# Side-chain replacements in a minibinder against a Mycobacteriales protein

The target is a limonene-1,2-epoxide hydrolase domain-containing protein from Mycobacteriales.

Target sequence: MRQFLERWSGSKATVLASFEEFFTPETVWENVGMVTTVGIDEARGLAESFPPGFETMTVDFKFIESRGRFVFTERVDDFYSATGELIVSTRVAGVAEVVDGRIVEMREYFILTEGPAAPSPAAT

Starting binder sequence: MESVLERFERFAEEQIREARRSGLDEEVVKRFLADLRRFIREMALGEDAEESLEFVKAYFRLFERMMRDR

Modelled complex:
């Protein structure tokens, strides 16, 4: 889980590749209140489209603990445009299950804060 | 004697009531507690049951603080 999220500190391409390495065809990724994906292809589709204009991101771990197969996180994920401007910042409390080095379930409870490069409210 | 799971359920009921009273999104709180419940069910019979209960209570406070910053 830590290795997976550390891959997110970087380019969008690195984020997309992380799903191939750490997800399974049955992995449930729920972004509570927004969207749930099942499997690698749906997860890649979400990351390709959200937030619009995203090219790089960083992950700032406030807290991460593995306890048995469960991993508990608190982090700030910042998404940046091609020009390096912040699009959105998400504060996340995450609960994940890991089996045999693969994430089988990942549920994220989050707050979004729009940055200066955020699209207008009419853009989704 | 009250089990760790029973103590967790009492804690969870208290947090749901507090969310309702304070205007936090009750459904999101229930979903988060369900995740913690899955963990507690696994730990309730083990050596770390007491520590696991203290951990989930502390982690809930992190979650609660985050939700109040909305």

All structures and binding effects described here are computed predictions, not measurements.

## Asp35Ile

Asp35Ile is expected to improve binding greatly. In the binder's second helix, Asp35 lies against the target's Val95 and Arg107, forming a salt bridge with that arginine and a hydrogen bond with target Tyr109. Isoleucine gives up the polar bonds but keeps the packing. Nearby, the binder's Val28 and Arg31 gain contact with target Val32, and Arg31's backbone hydrogen bond moves from target Tyr109 to Arg107.

A likely explanation is that stripping water from a carboxylate beside a valine costs more than the salt bridge repays. This candidate becomes the parent sequence, the base for further replacements until something outranks it.

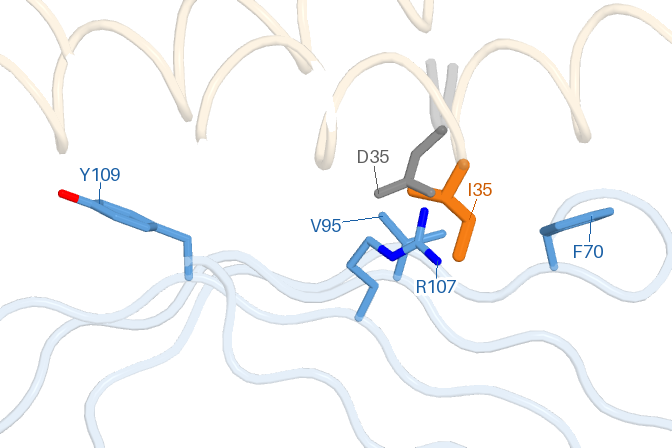
Asp35Ile, with the old side chain in gray, the new one in orange, and target residues Phe70, Val95, Arg107 and Tyr109 in blue. Here and below, any dashes link polar atoms that lie close in one sampled model; the text follows the consensus of the predictions, so the two can differ.

## Arg31Lys + Tyr59Phe

The Arg31Lys + Tyr59Phe change seems to hurt predicted binding badly. Lysine keeps the salt bridge to target Glu30 but loses touch with target Val32. In the binder's third helix, phenylalanine still meets the target's Phe72 and Val95, but without tyrosine's hydroxyl it cannot hydrogen bond to the target backbone at Thr73 and Gly94. Either loss could matter, and neither replacement is kept.

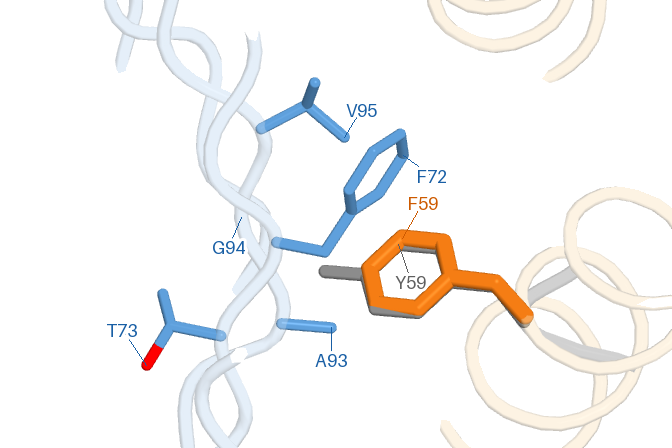
Tyr59Phe beside target residues Phe72, Thr73, Ala93, Gly94 and Val95.

## Met66Ala

After Met66Ala, the binder is predicted to show a large loss in affinity relative to the parent sequence. Met66 reaches from the third helix across the target's Arg91, Val92, Ala93 and Tyr109. The alanine candidate cannot be placed reliably on the target, so its contacts are unknown. A methyl group is probably too short to cover the surface that the long, flexible methionine fills.

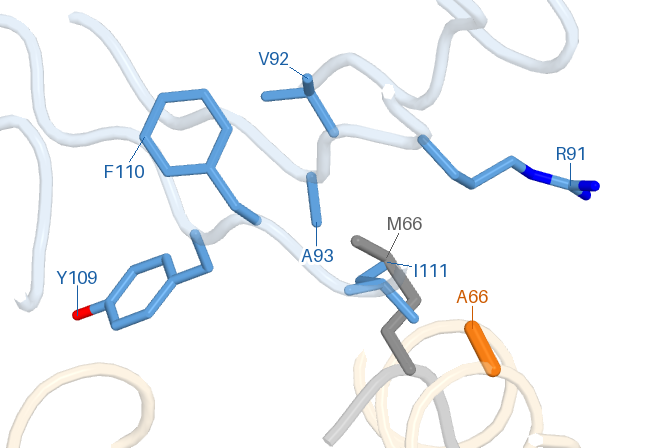
Met66Ala among target residues Arg91, Val92, Ala93, Tyr109, Phe110 and Ile111.

## Ile35Asp + Tyr59Phe

Summed up briefly, the prediction for Ile35Asp + Tyr59Phe is much worse. Aspartate recovers its bonds to the target's Arg107 and Tyr109, while phenylalanine stays against target Phe72 without the hydrogen bonds to the neighboring backbone. Undoing the earlier gain at binder position 35 could explain the drop, so the hydroxyl's share is unclear.

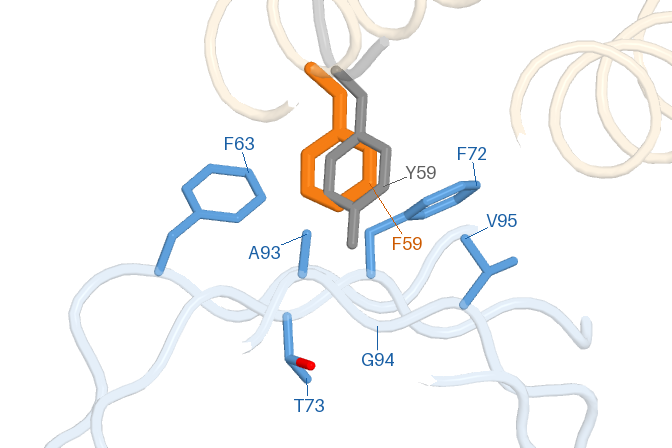
Tyr59Phe with target residues Phe63, Phe72, Thr73 and Gly94.

## Arg38Tyr + Tyr59Phe

The Arg38Tyr + Tyr59Phe candidate is modelled to bind far less tightly than the parent sequence. Arg38, on the binder's second helix, normally rests on target Phe70 and pairs with the target's acidic Glu97 and Glu105. No dependable model of the new complex emerges. Still, neutral tyrosine cannot form those salt bridges, and losing them along with the Tyr59 hydroxyl plausibly removes too much polar anchoring.

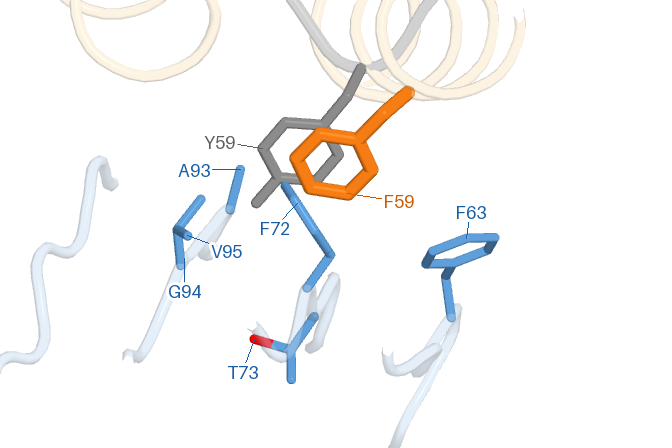
Tyr59Phe near target residues Phe63, Phe72, Ala93 and Val95.

## Ser22Ala + Leu62Ile

For Ser22Ala + Leu62Ile, the computed binding verdict is favorable. Position 22, in the binder's first helix, makes no lasting contact with the target as either residue. Position 62, in the third helix, leans on target Glu74 before and after. Elsewhere, binder Glu42 picks up contact with target Phe70.

These contacts do little to explain the gain. Alanine may stabilize its helix, or isoleucine may fit better, but the effects cannot be separated. Both replacements join Ile35 in the parent sequence.

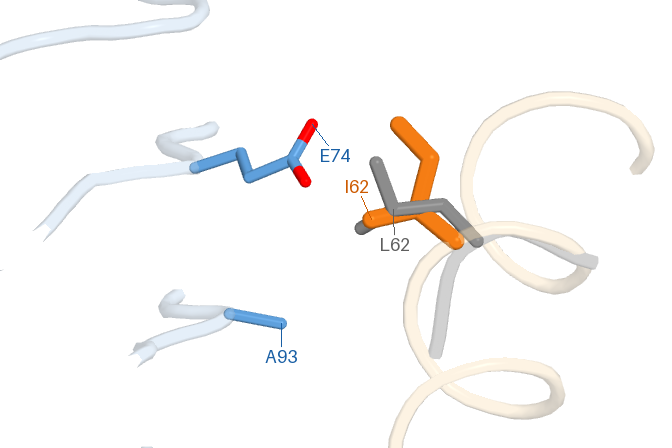
Leu62Ile next to target residues Glu74 and Ala93.

## Ile62Asn

Ile62Asn is expected to weaken binding sharply. Asparagine trades packing against target Glu74 for a hydrogen bond to it, and binder Glu42 loses its contact with target Phe70. A polar partner for glutamate looks sensible, but both groups already bond well with water. The nonpolar bulk of leucine or isoleucine appears to be worth more, and asparagine is also a poor helix former.

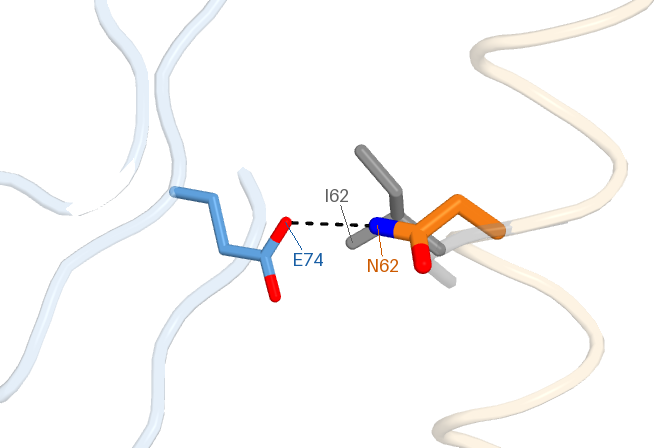
Ile62Asn beside target residue Glu74.

## Glu51Trp + Asp69Trp

The Glu51Trp + Asp69Trp change seems to do serious harm to modelled binding. These acids sit toward opposite ends of the binder's third helix, where Glu51 pairs with target Arg67 and Asp69 with target Arg91. Trp51 still lies against Arg67, and Trp69 meets target Ile111, but the salt bridges are gone. Aromatic bulk is apparently a poor substitute for charge in at least one of these places.

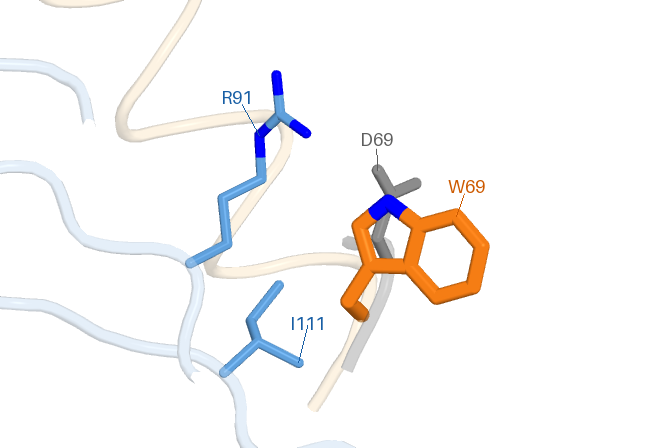
Asp69Trp with target residues Arg91 and Ile111.

## Arg31Lys

After Arg31Lys, the binder is predicted to lose affinity relative to the parent sequence. Lysine preserves the salt bridge to target Glu30, the packing against target Val32 and the backbone hydrogen bond with target Arg107. It even avoids arginine's close approach to the positive charge of Arg107. Binder Arg38 does slip off target Phe70, but the contacts offer no clear cause. Charge alone seems not to capture what arginine provides.

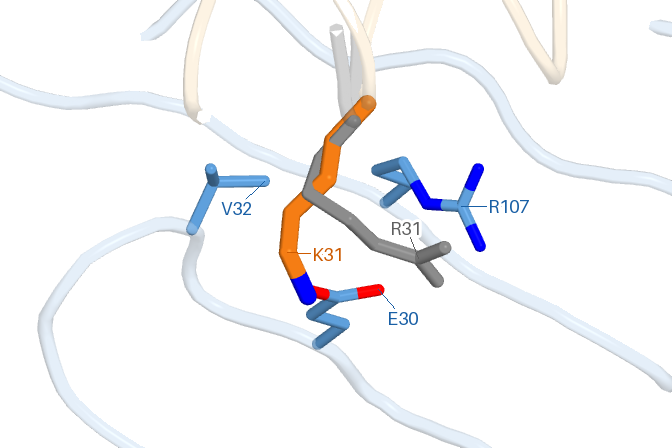
Arg31Lys among target residues Glu30, Val32 and Arg107.

## Ile35Asp

In short, the computed result for Ile35Asp is far worse. Aspartate again bonds to the target's Arg107 and Tyr109, while binder Arg31 leaves target Val32 and binder Phe32 leaves target Ala93. Made alone, this reversal supports the idea that the patch around target Val95 prefers a hydrocarbon side chain, even with an arginine available for pairing.

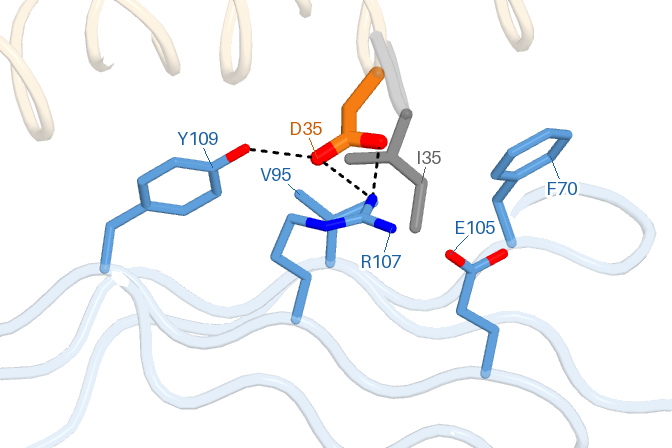
Ile35Asp with target residues Phe70, Val95, Glu105, Arg107 and Tyr109.

## Phe39His + Tyr59Trp

The complex with the Phe39His + Tyr59Trp candidate is predicted to be much weaker than that with the parent sequence. In the second helix, histidine keeps phenylalanine's target neighbors, Arg67, Phe70 and Phe72, but brings a more polar ring to a largely aromatic patch. Tryptophan spreads onto the target's Ala93 and Gly94 while losing tyrosine's hydrogen bonds to the backbone. Either mismatch could be responsible.

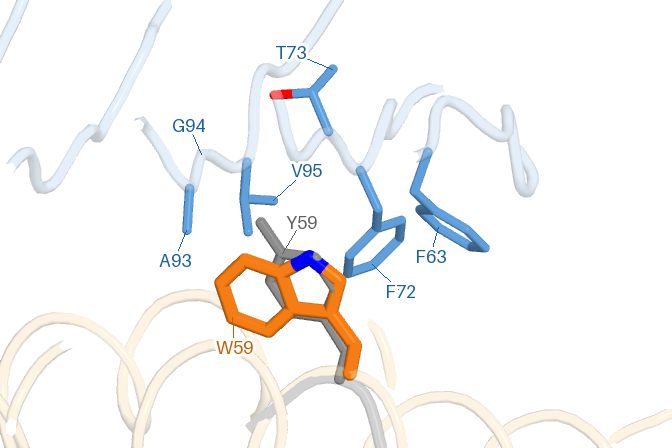
Tyr59Trp against target residues Phe63, Phe72, Thr73, Ala93, Gly94 and Val95.

## Arg38Tyr + Val56Phe

For Arg38Tyr + Val56Phe, the predicted verdict is strongly unfavorable. Tyrosine removes the charge that pairs with the target's Glu97 and Glu105. Val56, in the binder's third helix, only grazes target Phe72, and a large ring there might crowd its neighbors. The candidate has no trustworthy bound arrangement, so both explanations remain tentative.

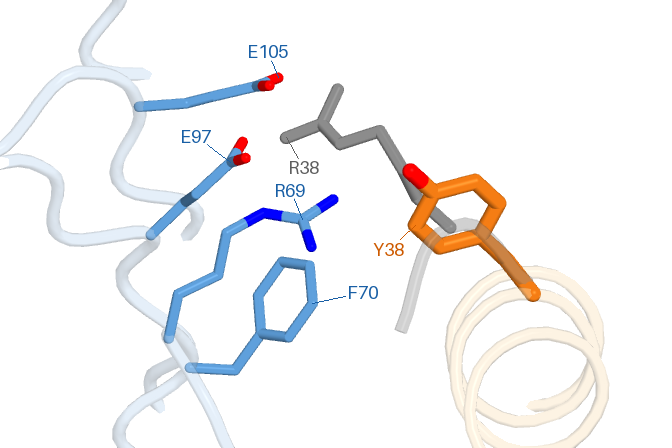
Arg38Tyr near target residues Arg69, Phe70, Glu97 and Glu105.

## Ile35Glu + Phe39Leu

Ile35Glu + Phe39Leu is expected to reduce binding greatly. Glutamate forms a salt bridge with target Arg107 but no longer covers target Val95. Leucine reaches that valine and keeps the target's Phe70 and Phe72, while letting go of target Arg67. The result fits the poor showing of aspartate at binder position 35, though losing the aromatic ring at 39 may also contribute.

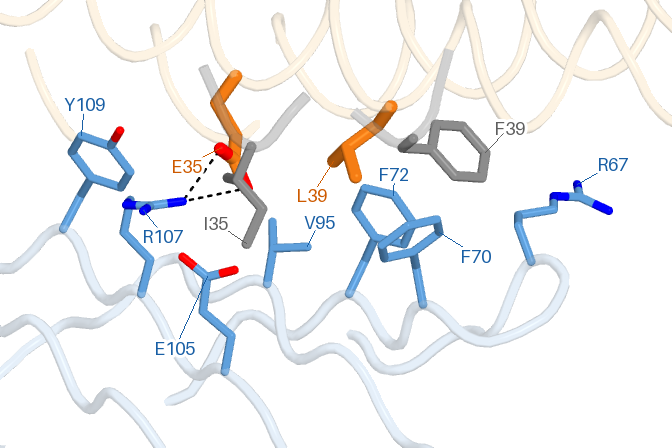
Ile35Glu and Phe39Leu with target residues Arg67, Phe70, Phe72, Val95 and Arg107.

## Ile35Asp + Glu51Asp

The Ile35Asp + Glu51Asp change seems to cost a great deal of predicted affinity. The shorter acid at position 51 still pairs with target Arg67. Asp35 restores its familiar polar bonds, and the binder's Arg31 and Phe32 again lose their respective contacts with the target's Val32 and Ala93. Since Ile35Asp is so damaging alone, this candidate says little about Glu51Asp.

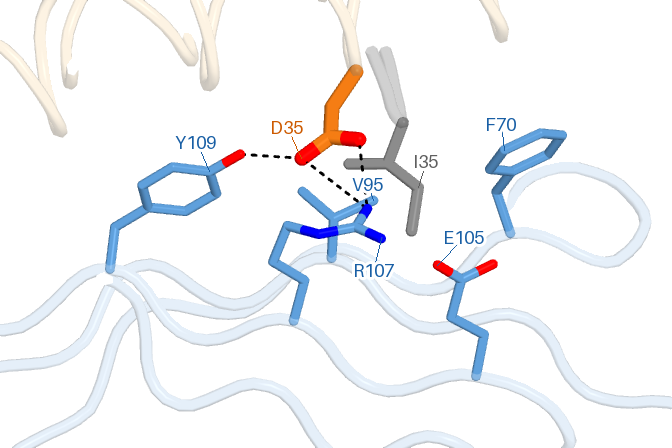
Ile35Asp beside target residues Val95, Arg107 and Tyr109.

## Glu51Trp + Phe55Glu

After Glu51Trp + Phe55Glu, computed affinity falls far below that of the parent sequence. Phe55, on the binder's third helix, normally nestles against the target's Phe63, Arg67 and Phe72. The new binding geometry is uncertain, but glutamate would put a charge beside aromatic rings, while tryptophan at 51 cannot keep the salt bridge to target Arg67.

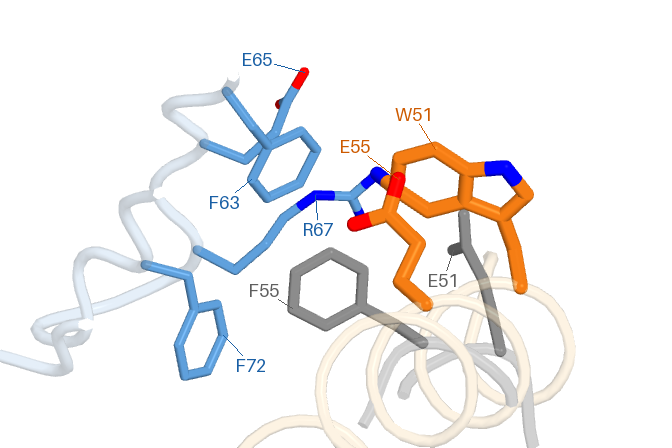
Glu51Trp and Phe55Glu with target residues Phe63, Glu65, Arg67 and Phe72.

## Arg31Lys + Phe55Asn

Put simply, Arg31Lys + Phe55Asn is predicted to be much worse. This candidate also settles into no convincing position on the target. Arg31Lys alone gives a milder loss and a defined complex, which suggests that Phe55Asn adds to the damage. A small polar amide is probably a poor match for the target's Phe63 and Phe72.

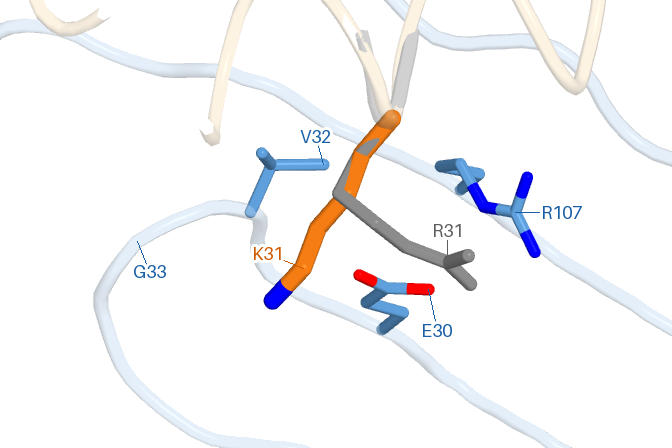
Arg31Lys, with the candidate overlaid on the parent sequence's pose, near target residues Glu30, Val32, Gly33 and Arg107.

## The resulting design

The best design carries Ser22Ala + Asp35Ile + Leu62Ile and is predicted to bind far better than the starting binder, with a confidently modelled interface.

Final binder sequence: MESVLERFERFAEEQIREARRAGLDEEVVKRFLAILRRFIREMALGEDAEESLEFVKAYFRIFERMMRDR

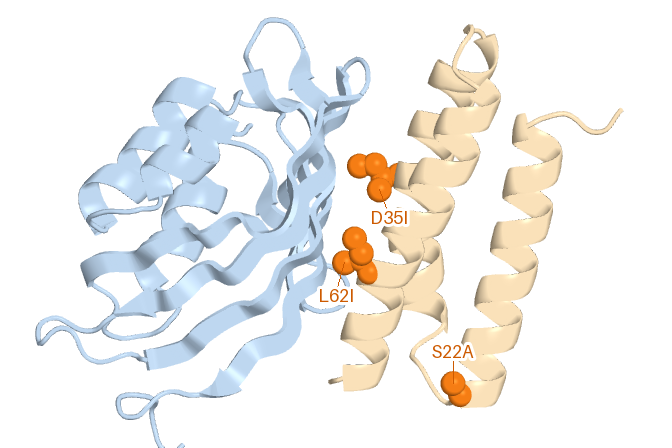
The whole final complex, with the target in pale blue, the binder in pale orange, and the side chains that differ from the start as orange spheres.

## What this target wants from a binder

The predictions favor a nonpolar face on the binder's second and third helices, laid across the target's strands. The clearest evidence, from single replacements, supports isoleucine at 35 against target Val95 and Arg107, an aliphatic side chain at 62 beside target Glu74, and methionine's long reach at 66 toward target Ala93 and Tyr109. Paired replacements suggest keeping the binder's Phe39, Phe55 and Tyr59 around target Phe72, including the tyrosine hydroxyl that bonds to the target backbone.

Around that core, the models favor complementary charges. Binder position 31 does better with arginine than lysine opposite target Glu30. With less direct support, binder Arg38 suits the target's Glu97 and Glu105, and binder acids at 51 and 69 suit the target's Arg67 and Arg91. Binder Glu42 pairs with target Arg69 but is never varied.

The predictions argue against acids at binder position 35, polar residues in place of core packing, shortening Met66, and trading the outer salt bridges for aromatic bulk. On this surface, a new hydrogen bond or salt bridge is not expected to pay for the loss of a well-placed nonpolar side chain.